Engineer: The target is a DUF1801 domain-containing protein from Lacisediminihabitans.

Target sequence: MGEQFATVDEYIASFPTEVRPVLERVRGELRGAAPDSIETISYGMPTIVLDGRRLAYFAGWKRHVALYAVPTMRVELERQLAPYRGDKGTLSFPYSEPVPYGLIRRVADDLVRLRQRISG

Starting antibody Fv, with each chain numbered sequentially: VH: QVQLQESGPGLVKPSETLSLTCTVSGGSSSSSLIIYGWIRQPPGKGLEWIGSILDTIFREYNPSLKSRVTISVDTSKNQFSLKMNSMTAADTAVYYCARGPLLLDLILNSDDEDDKHYWGQGTLVTVSS VL: QSALTQPPSVSGAPGQRVAISCTGSSAHTVRGMEVHWYQQLPRTAPKLLIYGNDQRPSGVPDRFSGSQSGTSASLVITGLQPEDEADYFCQSEDLKLNAEVFGTGTKVTVL

Analyst: All structures, and all verdicts on whether binding changes, are computed rather than measured.

Engineer: What does light-chain Gly32Pro/Asn98Ser do? Gly32 grazes target Gly52, and Asn98 grazes target Thr40 and Ile41.

Analyst: Predicted binding is essentially unchanged, so the starting design remains the reference. Pro32 rests against target Asp51 and Gly52, and Ser98 hydrogen-bonds to the target's Ile41 backbone, without evident net gain.

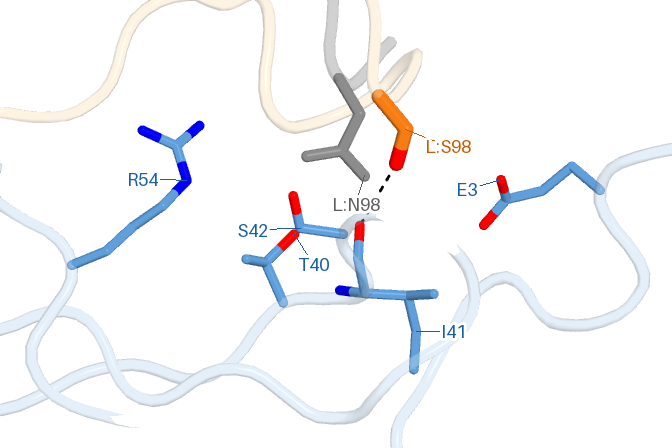
Light-chain Asn98Ser near target Thr40 and Ile41, with the old side chain gray, the new one orange and target residues blue. These views use one predicted model apiece and draw its polar contacts as dashes; the text goes by what most predictions agree on, which may be fewer bonds.

Engineer: And heavy-chain Ser32Asn/Asp55Val/Phe58Leu? Ser32 brushes target Lys88, Asp55 forms a salt bridge with that lysine, and Phe58 contacts target Tyr43, Met45 and Trp61.

Analyst: Predicted affinity falls. No reliable pose emerges, so the new contacts are unknown. Removing a charge pair and an aromatic ring together may be responsible.

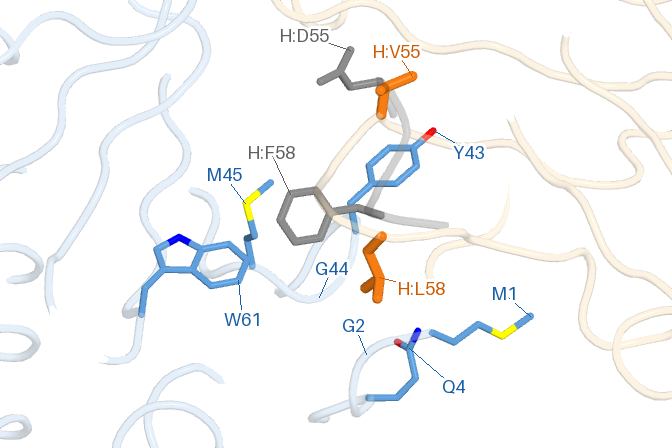
Heavy-chain Asp55Val/Phe58Leu, with target Tyr43, Met45 and Trp61.

Engineer: How about heavy-chain Leu33Phe/Ile35Val with light-chain Leu95Gly? Leu33 lies against target Tyr68 and Lys88, Ile35 against target Tyr43, and Leu95 just reaches target Ile38 and Thr40.

Analyst: Computed binding goes down. Phe33 keeps only Tyr68, Val35 hardly reaches Tyr43, and Gly95 skims target Gly52. The antibody shifts, and target Lys88 trades heavy-chain Asp55 for Asp112 and Asp115. Shortening two hydrophobic side chains may loosen the fit.

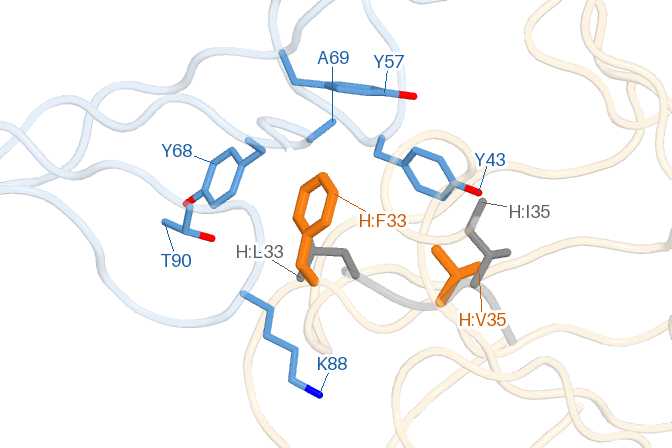
Heavy-chain Leu33Phe/Ile35Val, with target Tyr43, Tyr68 and Lys88.

Engineer: What about light-chain Glu93Phe, which replaces a salt-bridge partner of target Arg54?

Analyst: Predicted binding is improved, and this candidate becomes the reference. Phe93 lies against Arg54, while light-chain Glu100 takes over the salt bridge. The arginine probably benefits from gaining a nonpolar surface while keeping a countercharge.

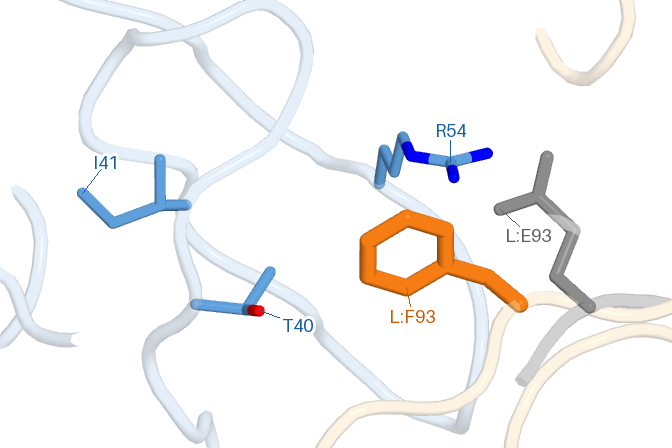
Light-chain Glu93Phe, with target Thr40, Ile41 and Arg54.

Engineer: Does heavy-chain Ser32Gly matter? The serine only brushes target Lys88.

Analyst: It is expected to hurt. Gly32 grazes target Asp87, and two salt bridges disappear: heavy-chain Asp55 with target Lys88, and light-chain Asp54 with target Arg53. Glycine might make the loop too flexible, but the local contacts explain little.

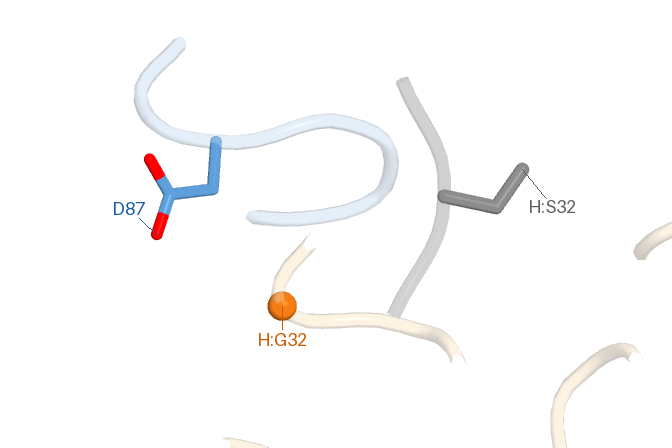
Heavy-chain Ser32Gly near target Asp87, with the old binder overlaid on the new pose.

Engineer: Take heavy-chain Ser30Asp/Ile35Leu/Phe58His. Ser30 skims target Lys88, Ile35 meets target Tyr43, and Phe58 now touches target Tyr43, Met45, Trp61 and Tyr68.

Analyst: Predicted affinity decreases. The pose moves, Asp30 grazes target Asp87, and Leu35 and His58 contact Tyr43. The more polar histidine leaves the rest of that hydrophobic patch, which may contribute, as may the neighbouring negative charges.

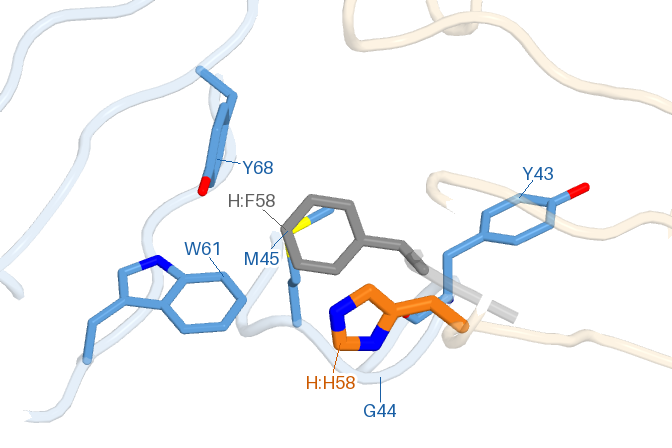
Heavy-chain Phe58His, with target Tyr43, Met45, Trp61 and Tyr68.

Engineer: What happens with heavy-chain Leu33Ser, where leucine sits against target Tyr68 and Lys88?

Analyst: Predicted affinity holds roughly steady, and the reference stays. Ser33 hydrogen-bonds to the backbone of target Ala69 and Gly89, and heavy-chain Ser32 to target Thr90. These bonds may offset the lost packing and salt bridges, including heavy-chain Asp55's with Lys88.

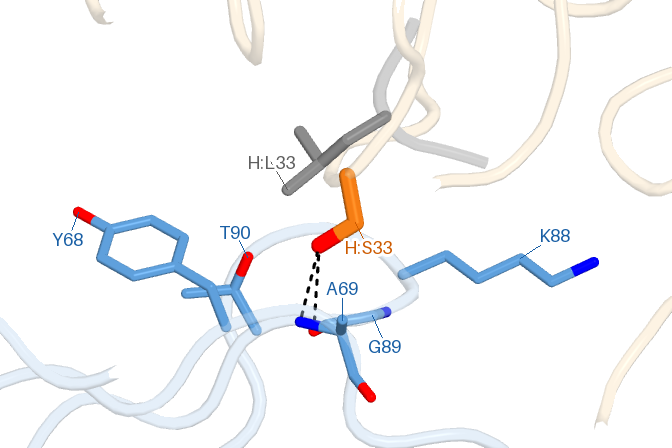
Heavy-chain Leu33Ser, with target Tyr68, Ala69, Lys88 and Gly89.

Engineer: And heavy-chain Ser31Thr/Ile57Lys? Ser31 lightly touches target Lys88, and Ile57 leans on target Trp61.

Analyst: Predicted binding is reduced. Thr31 makes no lasting contact, and Lys57 still meets Trp61, but the antibody shifts and heavy-chain Phe58 loses target Tyr68. A charge may suit this hydrophobic patch poorly, though neither mutation is isolated.

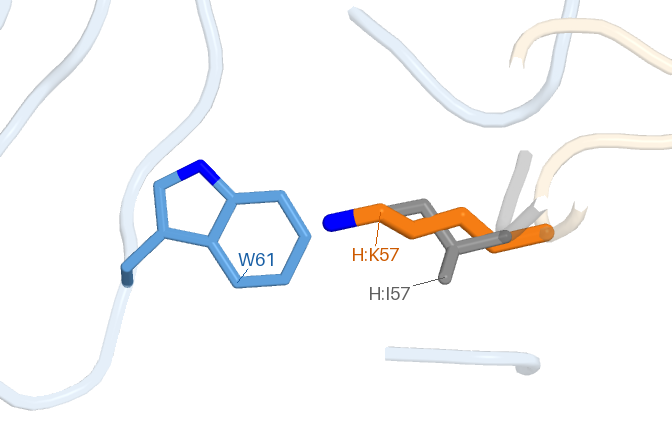
Heavy-chain Ile57Lys beside target Trp61.

Engineer: Consider light-chain Gly32Ser/Phe93Pro. Gly32 skims target Gly52, and Phe93 rests on target Arg54.

Analyst: The pair is expected to hurt. Ser32 hydrogen-bonds to the target's Asp51 backbone and Pro93 still contacts Arg54, but light-chain Glu34 loses its salt bridge with target Arg53, and light-chain Met33 leaves target Val49. Proline's rigid backbone may disturb the neighbouring loops.

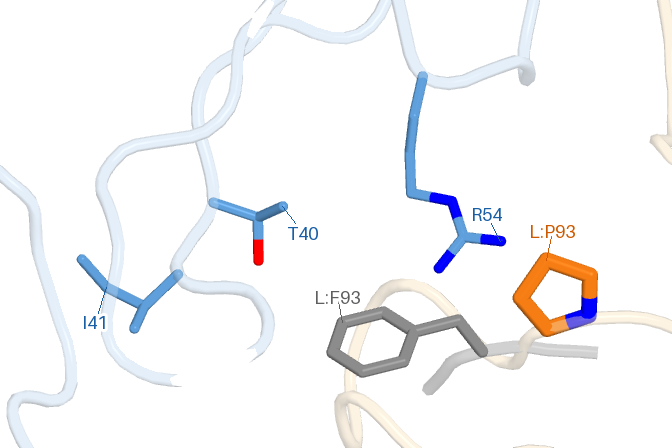
Light-chain Phe93Pro, with target Thr40, Ile41 and Arg54.

Engineer: What of heavy-chain Leu103Phe/Asp105Asn? In the reference, Leu103 contacts target Ala69, and Asp105 pairs with target Arg115.

Analyst: Computed binding goes down. Phe103 only grazes target Arg54 and Tyr57, and Asn105 has no stable partner. Neutral asparagine cannot keep the salt bridge, and the ring may fit poorly where leucine sat.

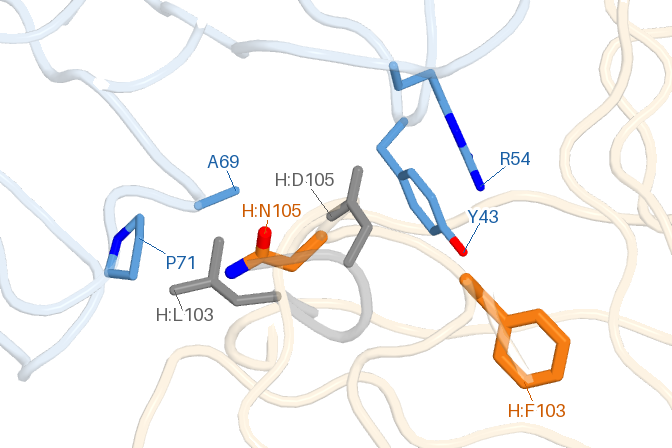
Heavy-chain Leu103Phe/Asp105Asn, with target Arg54, Ala69 and Pro71 and the old binder overlaid on the new pose.

Engineer: How does heavy-chain Glu60Gln with light-chain Gly32Leu/Asn98Arg fare? Glu60 touches target Tyr43 and hydrogen-bonds to its backbone, Gly32 grazes target Gly52, and Asn98 hydrogen-bonds to target Thr40.

Analyst: Predicted affinity rises, making this the reference. Gln60 preserves the Tyr43 contacts, Leu32 still only skims Gly52, and Arg98 lies against target Ala6 and Ile41. Light-chain Met33 also gains Gly52. Extra packing or a neutral backbone partner could help, but no mutation can be credited alone.

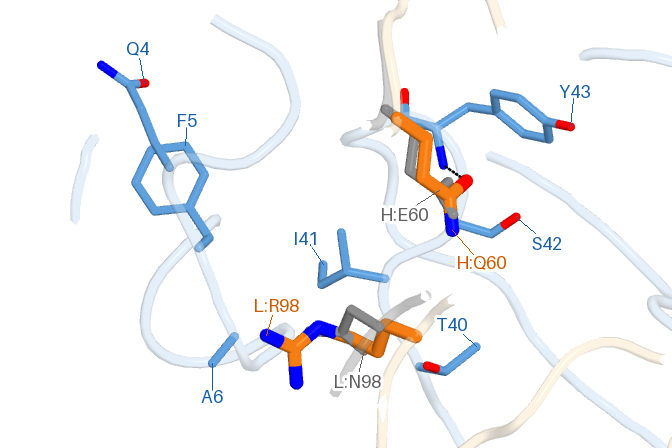
Light-chain Asn98Arg and heavy-chain Glu60Gln, with target Ala6, Thr40, Ile41 and Tyr43.

Engineer: And light-chain Asn53Asp/Phe93Met/Leu95Pro? Asn53 brushes target Arg53, Phe93 meets target Arg54, and Leu95 now sits against target Ile38 and Thr40.

Analyst: Predicted affinity falls. Asp53 gains a salt bridge with Arg53, Met93 keeps Arg54, and Pro95 makes a backbone hydrogen bond to Thr40 but lets go of Ile38. Heavy-chain Leu103 also loses target Tyr57. The new polar bonds apparently fail to repay the lost packing.

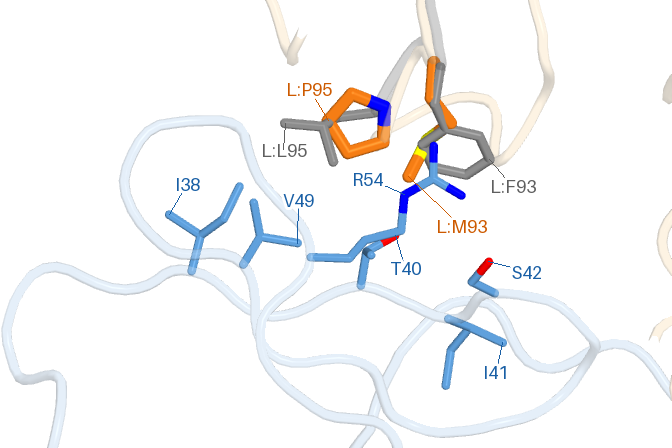
Light-chain Phe93Met/Leu95Pro, with target Ile38, Thr40 and Arg54.

Engineer: What about heavy-chain Phe58Gly with light-chain Arg98Ser? Phe58 covers target Tyr43, Met45 and Trp61, and Arg98 touches target Ala6 and Ile41.

Analyst: Predicted affinity increases, and both mutations enter the reference. Gly58 hardly touches Tyr43, and Ser98 skims target Thr40 and Ile41. However, heavy-chain Ile57 now reaches target Met45 and Tyr68, and heavy-chain Arg59 pairs backbone to backbone with target Gly44. Removing the whole side chain may let this segment settle closer, as leucine or histidine might not, though Ser98 could contribute too.

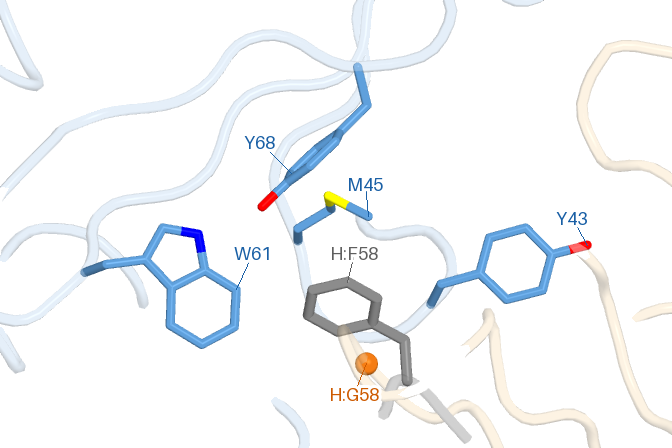
Heavy-chain Phe58Gly, with target Tyr43, Met45, Trp61 and Tyr68.

Engineer: And heavy-chain Ser32Val/His117Glu with light-chain Phe93Ile? Ser32 grazes target Lys88, His117 has no steady partner, and Phe93 now contacts target Thr40, Ser42 and Arg54.

Analyst: Predicted binding is about the same, so the reference stands. Val32 still grazes Lys88, Glu117 stays clear, and Ile93 only brushes Arg54. Heavy-chain Leu108 gains target Pro71, perhaps compensating. The ring at light-chain 93 seems dispensable in this combination.

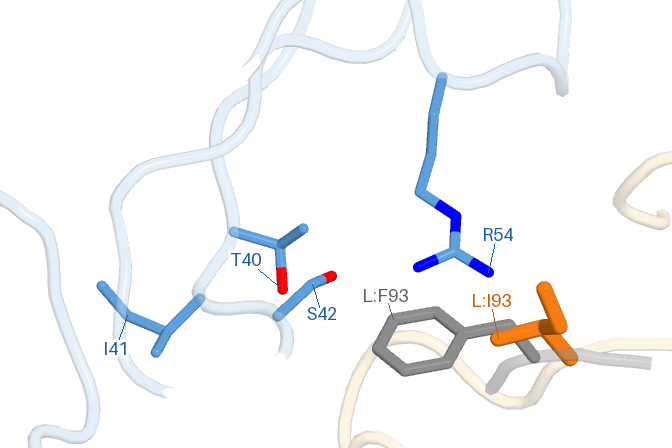
Light-chain Phe93Ile, with target Thr40, Ser42 and Arg54.

Engineer: Which design is best overall?

Analyst: The one carrying heavy-chain Phe58Gly/Glu60Gln and light-chain Gly32Leu/Glu93Phe/Asn98Ser. Its predicted binding is far better than the starting design's, and its interface is confidently modelled.

Final sequence: VH: QVQLQESGPGLVKPSETLSLTCTVSGGSSSSSLIIYGWIRQPPGKGLEWIGSILDTIGRQYNPSLKSRVTISVDTSKNQFSLKMNSMTAADTAVYYCARGPLLLDLILNSDDEDDKHYWGQGTLVTVSS VL: QSALTQPPSVSGAPGQRVAISCTGSSAHTVRLMEVHWYQQLPRTAPKLLIYGNDQRPSGVPDRFSGSQSGTSASLVITGLQPEDEADYFCQSFDLKLSAEVFGTGTKVTVL

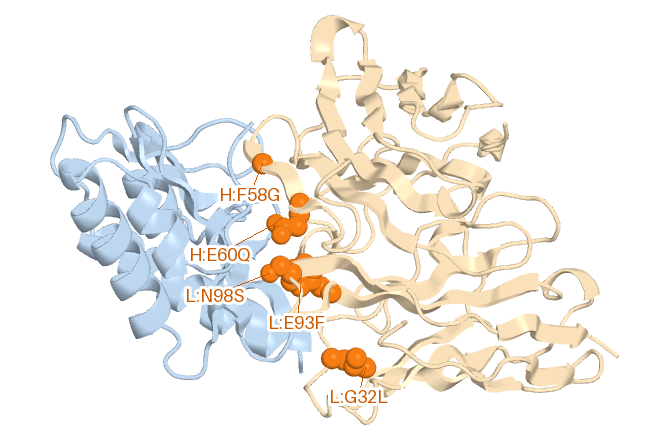
The final complex, with the target pale blue, the binder pale orange and side chains that differ from the start as orange spheres.

Engineer: What does this target want from a binder?

Analyst: The predictions favor hydrophobic cover for target Tyr43, Met45, Trp61 and Tyr68, supplied by heavy-chain Ile35, Leu54 and Ile57. Beside these, heavy-chain Gly58 appears to leave room for Arg59 and Gln60 to hydrogen-bond with the target backbone at Tyr43 and Gly44. Heavy-chain leucines 102, 103 and 106 cover target Tyr57, Ala69, Pro71 and Ile118, while light-chain Leu95 covers target Ile38 and Thr40. Heavy-chain 33 accepts leucine or serine.

They also favor acidic partners for the target's basic residues: light-chain Glu34 for Arg53, light-chain Glu100 for Arg54, heavy-chain Asp105 for Arg115 and, less strictly, heavy-chain Asp55 for Lys88. At light-chain 93, phenylalanine is preferred to glutamate.

They disfavor glycine at heavy-chain 32. Less certainly, since these came with other mutations, they argue against lysine at heavy-chain 57, neutralizing heavy-chain Asp105, and proline at light-chain 93 or 95.